Interviewer: The target is a NIPSNAP family protein from an unclassified Nocardia, possibly one domain of it.

Target sequence: MITCVVEYVIDPAEIDAFERFGRRWMDLVDRHGGTHHGYFLPSEGASDKAIALFSFASLSAYEQYRALFGVDPDFIEADRIRDESGCVLRYERTFMRPMLPDRDIN

Starting minibinder: MSEEQKELKKEIKEDFAEVKYEVFGVDEEEASAFVDVNILVSDEGEVRLFVDRYLPKKIRKKYSEKDFKKADEKFYKILDKYKDNFDNAYLIR

Backbone model:
């Protein structure tokens, strides 16, 4: 299992657009073989930082998800929200090995 | 990741940033900040390269599809330059 950590620098004036972008993207990850762990938005402290975390069972699963970018209409629409609003100024992806609390495996 | 893979990541990032400077007029320091490179290895030892060439709306709206096509041709030449260092590569937009 691999976890993608995305660190965003956002435009605080466009926080509502960023939230719409993030809501769509959580759904896209969950529908396309991943598990989204949530977006973490500014509350107290820096007003322009956000973090998103999501995981895939394998690199192959991540590659299949990645192949939908620019092709799948729902991915295109989510990208349009980000791009047209200008809510994301830059971002950086880090891939990490997850160490998560125990979950029911059965 | 080996020191060789860390240096490779830096070299690819710099090459992509230079293209952004040449085509989009983005300052090399600023262009480097917008290029994200990830090198991932499968359980079978296959090397995957992911390169993100994101441009914010403020910069992107200044350019035509011809400009982006020219940039893409240069980006693919960079991937070809490093083809012996990875098994698959992906350009993320």
């Amino acid at each position: 299992m691999i976890t993608c950590v995305v660190e965003y620098v956002i435009d605080p004036a466009e926080i509502d657009a960023f939230e719409r972008f993030g809501r769509r993207w959580m759904d896209l990850v969950d529908r396309h073989g991943g598990t989204h762990h949530g977006y973490f938005l500014p509350s107290e402290g820096a007003s322009d930082k956000a973090i998103a975390l999501f995981s895939f069972a394998s690199l192959s699963a991540y590659e299949q998800y990645r192949a939908l970018f620019g092709v799948d209409p729902d991915f295109i629409e989510a990208d349009r929200i980000r791009d047209e609003s200008g809510c994301v100024l830059r971002y950086e992806r880090t891939f990490m090995r997850p160490m998560l609390p125990d979950r029911d495996i059965n | 990741m080996s020191e060789e893979q860390k240096e490779l990541k830096k070299e690819i990032k710099e090459d992509f940033a230079e293209v952004k400077y040449e085509v989009f007029g983005v300052d090399e320091e600023e262009a480097s900040a917008f290029v994200d490179v990830n090198i991932l290895v499968s359980d079978e030892g296959e090397v995957r390269l992911f390169v993100d060439r994101y441009l914010p709306k403020k910069i992107r709206k200044k350019y035509s599809e011809k400009d982006f096509k020219k940039a893409d041709e240069k980006f693919y030449k960079i991937l070809d330059k490093y083809k012996d260092n990875f098994d698959n590569a992906y350009l993320i937009r």

Designer: All structures and binding effects here come from prediction, not laboratory measurement.

Interviewer: The binder's strand residue Leu40 packs against target Leu59 and Phe95. Imagine a version differing only by L40E. How would its affinity compare?

Designer: Much lower predicted affinity, with no reliable pose. A carboxylate probably pays heavily for shedding water against those nonpolar side chains. The starting design remains our reference, the best so far.

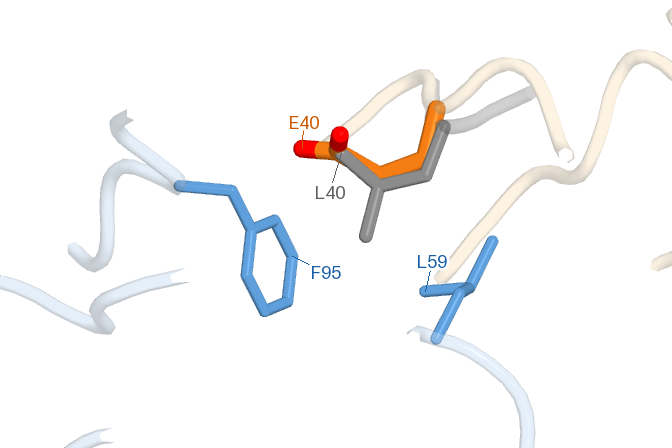
L40E beside target Leu59 and Phe95, with the old side chain gray, the new one orange and target residues blue. These views use one predicted model apiece and draw its polar contacts as dashes; the description keeps to bonds found in a majority of the models.

Interviewer: Next, L40K comes with Y90H, where binder Tyr90 rests on target Glu63. Does this variant hold on as well?

Designer: No, it is predicted to hold far less well, and its placement is uncertain. Lysine plausibly suits the nonpolar patch no better than glutamate, though the histidine may contribute. Neither edit stays.

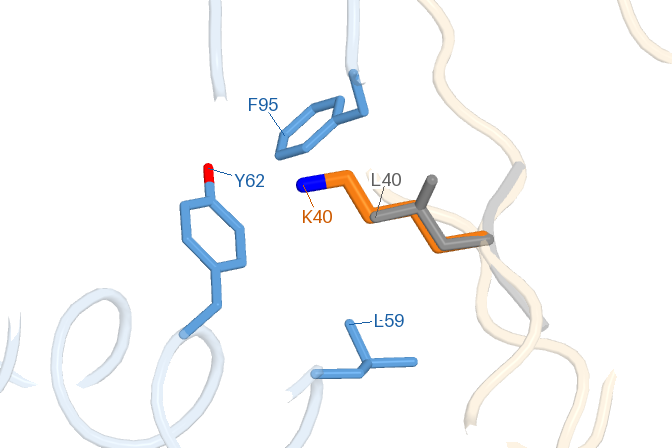
L40K, overlaid on the reference pose, with target Leu59, Tyr62 and Phe95.

Interviewer: Binder Arg48, on a second strand, lies against target Leu59 and forms a salt bridge with Glu63. Briefly: R48T and binding?

Designer: Essentially no predicted effect. Threonine only grazes those residues. Elsewhere, binder Asp36 gains a salt bridge with target Arg93, and binder Tyr54 loses its packing on Val88. The Arg48 bridge seems dispensable, but the reference is unchanged.

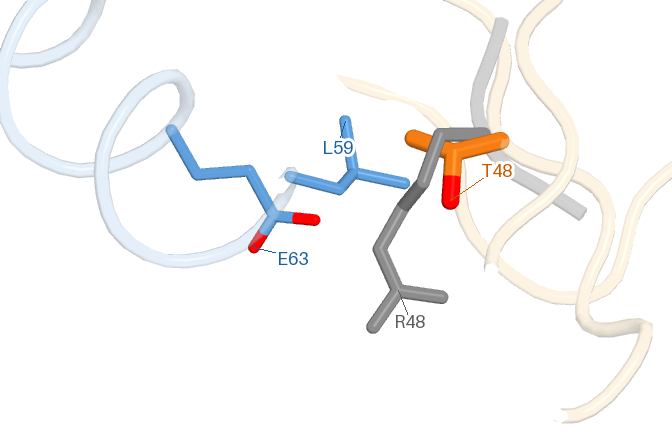
R48T with target Leu59 and Glu63.

Interviewer: In a binder loop, Tyr54 packs on target Arg82, Val88 and Tyr91 and hydrogen-bonds to the Val88 backbone. Evaluate Y54F: better, worse or equivalent?

Designer: A better binder in the prediction, and the new reference. The hydrogen bond goes, but the ring keeps its packing partners and adds target Leu89 and Arg90. Binder Ala31 also reaches Arg90, and Asp36 pairs with Arg93. Losing the hydroxyl may let the ring settle more snugly.

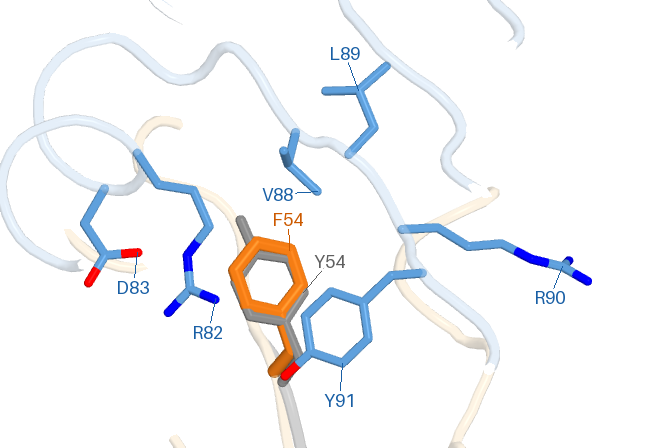
Y54F among target Arg82, Asp83, Val88, Leu89, Arg90 and Tyr91.

Interviewer: Back to binder Leu40, against target Leu59 and Phe95. How would affinity compare with L40D alone?

Designer: Far lower than the reference, by prediction, and no convincing complex forms. Aspartate holds its charge close to the backbone and offers little nonpolar surface, which likely explains it. Leucine stays.

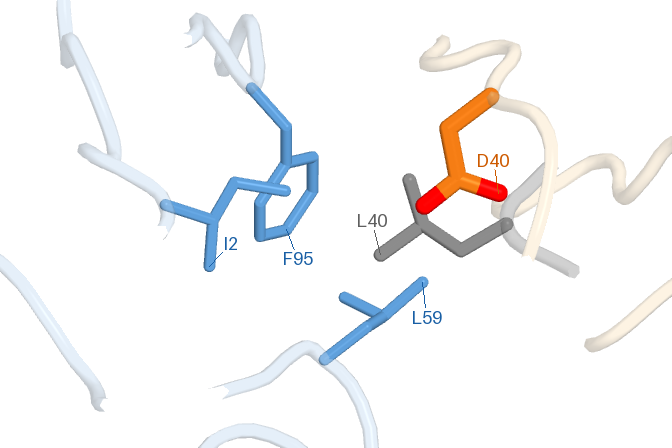
L40D near target Ile2, Leu59 and Phe95.

Interviewer: Now D36A with F54Y. Binder Asp36 hydrogen-bonds to the backbone of target Arg93 and pairs with its charge, while sitting near Glu92. Binder Phe54 contacts Arg82 and the stretch from Val88 to Tyr91. Is the hold as good?

Designer: No, the modelled hold is weaker, so both are dropped. Alanine makes no lasting contact. Tyrosine recovers its hydrogen bond but gives up Leu89 and Arg90. That reverses an earlier gain, so the alanine's own cost is unclear.

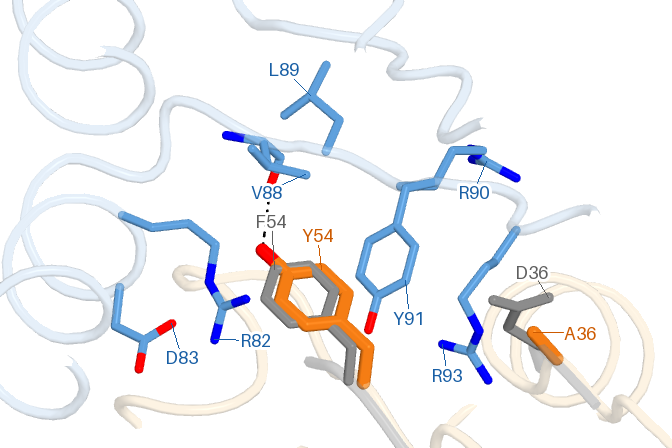
F54Y and D36A with target Arg82, Asp83, Val88 through Tyr91, and Arg93.

Interviewer: L40I changes the binder leucine on target Leu59 and Phe95. D52E lengthens a binder aspartate that hydrogen-bonds to target Tyr91 and forms a salt bridge with Arg93. Briefly: this pair and binding?

Designer: It impairs predicted binding and is set aside. Isoleucine keeps both partners, while glutamate keeps its own and adds a salt bridge with target Arg66. Binder Ala31 leaves Arg90, but the contacts don't clearly explain the decline or single out either edit.

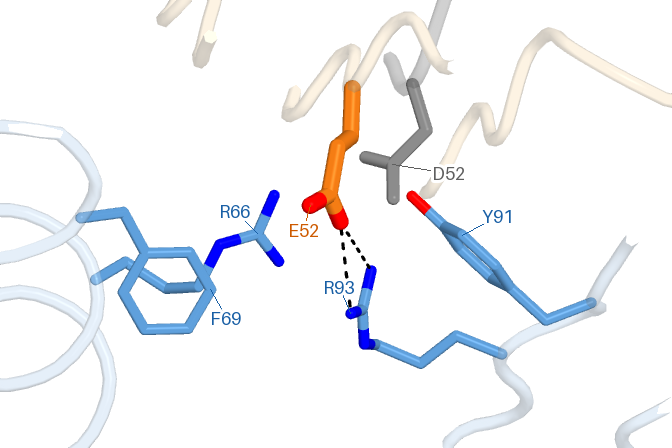
D52E with target Arg66, Phe69, Tyr91 and Arg93.

Interviewer: Evaluate F54A, at the binder ring lying against target Arg82 and Val88 through Tyr91.

Designer: A worse binder, as computed. Alanine retains only Tyr91, and binder Ala31 and Phe34 lose contacts with target Arg90 and Glu92, respectively. A methyl group apparently cannot fill the ring's space, so phenylalanine stays.

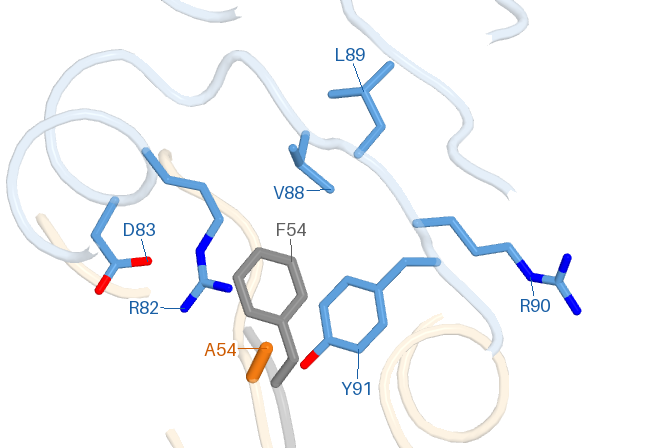
F54A among target Arg82, Asp83 and Val88 through Tyr91.

Interviewer: Imagine L40D, again at the Leu59 and Phe95 patch, together with I92M. Binder Ile92 packs on target Arg66. How would affinity compare?

Designer: Expected affinity is far lower, without a dependable pose. L40D does that alone, so we learn little about methionine except that it offers no rescue. The reference stands.

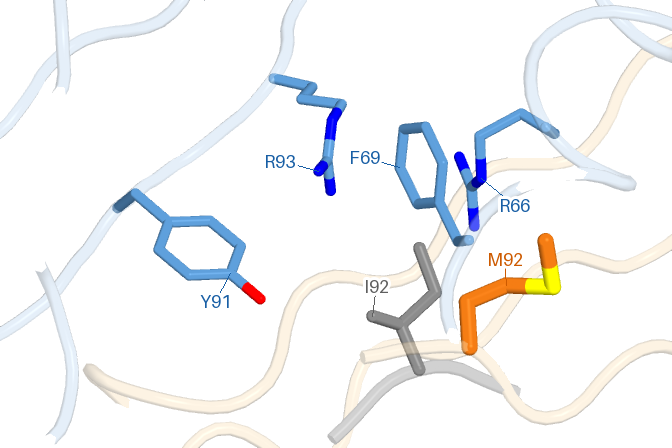
I92M, overlaid on the reference pose, with target Arg66, Phe69, Tyr91 and Arg93.

Interviewer: This step pairs L40F with S42K. Binder Ser42 just brushes target Leu59, where Leu40 packs. Does the variant hold on as well?

Designer: No, far less well in the prediction, with no settled placement. Phenylalanine is nonpolar but may be too bulky, or lysine may put a charge too near the patch. Their effects can't be separated, and neither is kept.

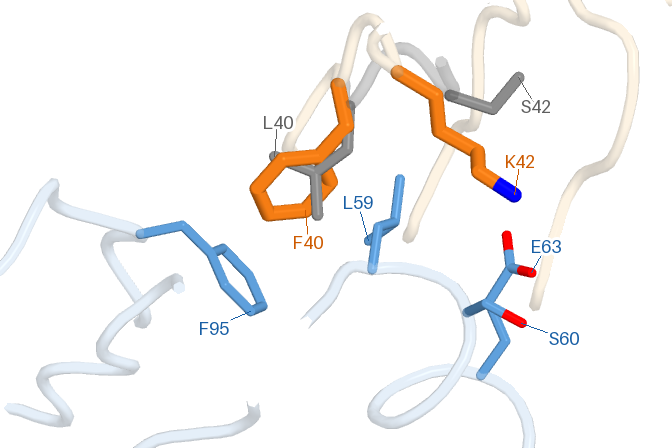
L40F and S42K with target Leu59, Ser60, Glu63 and Phe95.

Interviewer: Briefly: L40R, replacing the leucine against target Leu59 and Phe95, and binding?

Designer: It severely impairs predicted binding and leaves the pose unresolved. Single edits to either charge now give the same result, suggesting that this patch needs a nonpolar partner. Leu40 remains.

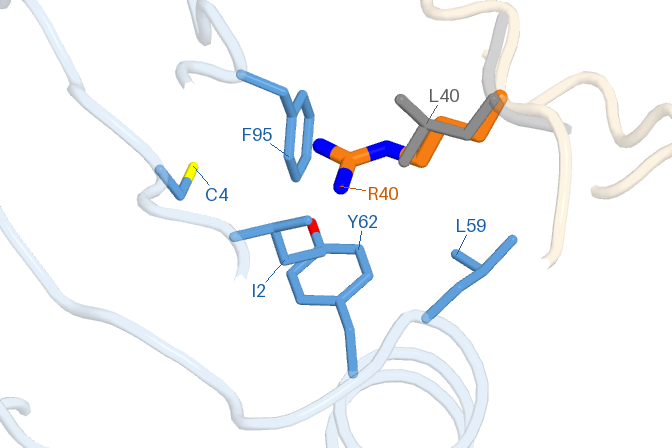
L40R, overlaid on the reference pose, with target Ile2, Cys4, Leu59, Tyr62 and Phe95.

Interviewer: Binder Asp36 has its backbone hydrogen bond and salt bridge to target Arg93, and packs beside the like-charged Glu92. Evaluate D36N.

Designer: A better predicted binder, which becomes the reference. Asparagine gives up the salt bridge but hydrogen-bonds to the backbone of both Tyr91 and Arg93, packing on Tyr91 and Glu92. Its amide can donate as well as accept hydrogen bonds, and probably relieves repulsion from Glu92. Other contacts shift too, including a new hydrogen bond from binder Asn38 to Arg93.

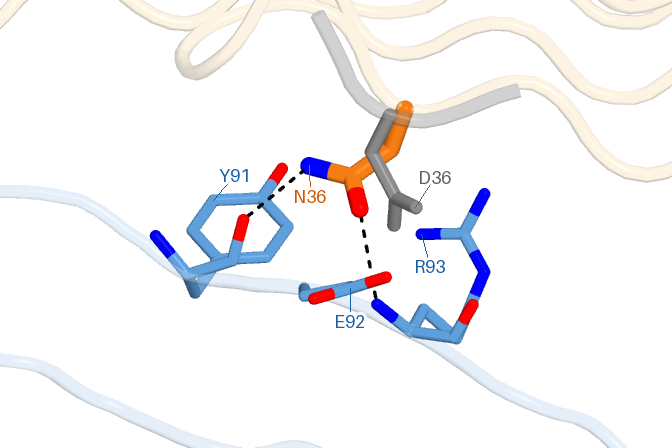
D36N with target Tyr91, Glu92 and Arg93.

Interviewer: Binder Asn38 hydrogen-bonds to target Arg93, backbone included, and shares Phe95 with Leu40, which also touches Leu59. How would affinity compare with N38D plus L40M?

Designer: Much lower computed affinity, so we keep neither. Methionine preserves leucine's partners. Aspartate gains a salt bridge with Arg93 but loses the hydrogen bonds, and binder Asn36 slips off Glu92. Losing the amide's backbone bond could be costly, though methionine may also fit less well.

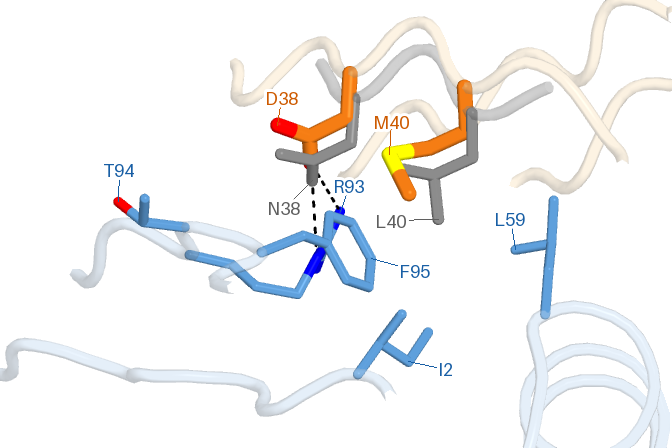
N38D and L40M with target Ile2, Leu59, Arg93, Thr94 and Phe95.

Interviewer: Q5L and A33L sit in binder helices. Gln5 has no consistent target contact, and Ala33 only skims target Arg90 and Tyr91. Does this variant hold on as well?

Designer: Yes, and even better by prediction, so it is the new reference. Leu5 remains out of contact and Leu33 still only skims. Binder Ile92 regains packing on Arg66, while Asn38 loses a hydrogen bond to Arg93. These contacts leave the gain unexplained, and neither edit can claim it alone.

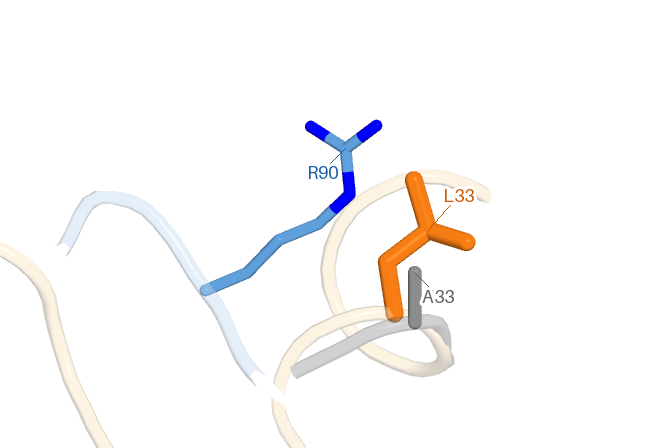
A33L beside target Arg90.

Interviewer: Binder Phe34 packs on target Arg90, and binder Asn88 lightly touches Glu63. Briefly: F34Y with N88S, and binding?

Designer: The pair improves predicted binding and is carried forward. Tyrosine stays on Arg90, and serine remains marginal at Glu63. Binder Leu33 now packs on Arg90, and Phe54 renews its contact with Leu89. Closer seating along that target strand may be the reason, though the edits aren't separated.

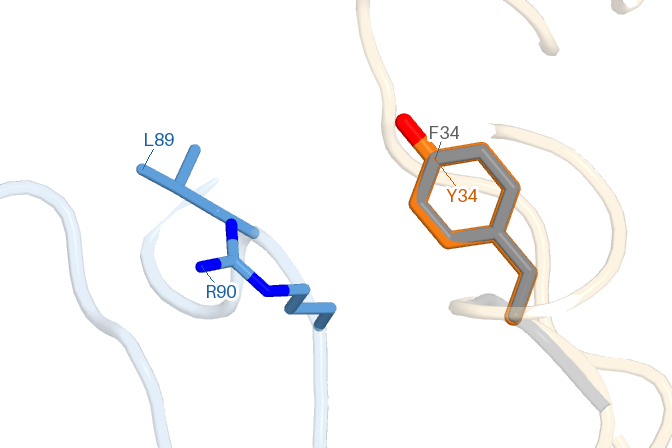
F34Y with target Leu89 and Arg90.

Interviewer: Evaluate D27S with S32A. Binder Asp27 is in a loop and Ser32 in a helix, neither in steady contact with the target.

Designer: Equivalent, as modelled. Neither replacement makes a lasting contact, which probably explains the indifference. The reference stays.

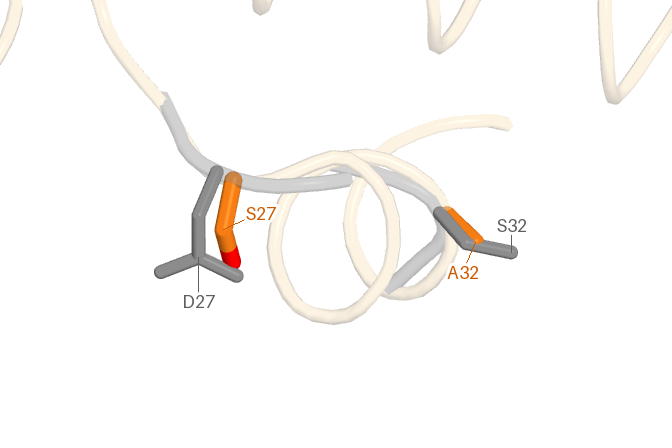
D27S and S32A, with no target residue close enough to draw.

Interviewer: Which design comes out best overall?

Designer: The one carrying Q5L, A33L, F34Y, D36N, Y54F and N88S. It is predicted to bind far better than the starting design, with a confidently modelled interface.

Final sequence: MSEELKELKKEIKEDFAEVKYEVFGVDEEEASLYVNVNILVSDEGEVRLFVDRFLPKKIRKKYSEKDFKKADEKFYKILDKYKDNFDSAYLIR

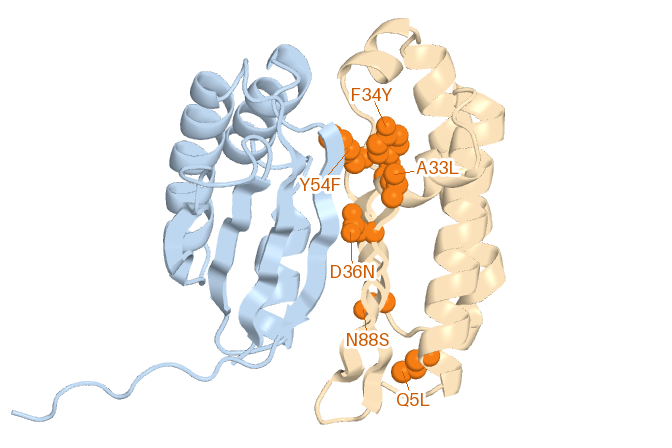
The final complex, with the target pale blue, the binder pale orange and side chains that differ from the start as orange spheres.

Interviewer: What does this target want from a binder?

Designer: The predictions favor leucine at binder position 40, against target Leu59 and Phe95. Along the target strand from Tyr91 to Arg93, they favor neutral amides that hydrogen-bond to the backbone: Asn36 clearly, and Asn38 more tentatively. At position 54, they prefer phenylalanine to tyrosine or alanine for packing against Arg82 and Val88 through Tyr91. Binder Leu33 and Tyr34 cover target Arg90, though each arrives with another edit.

Around these, binder Asp52 pairs with target Arg66 and Arg93, while Phe50, Tyr90 and Ile92 pack along the target's Leu59 to Phe69 stretch. Binder Lys57 and Arg60 hydrogen-bond to the backbone of target Glu84 and Asp83. None of these is tested alone.

Above all, the predictions argue against charge at position 40. Even nonpolar replacements there come out behind, although always with a second edit. They also discourage shrinking the ring at 54 or placing an acid at 36, beside target Glu92. Salt bridges are an unreliable guide here: the one from Arg48 appears expendable, and adding one does not ensure stronger predicted binding.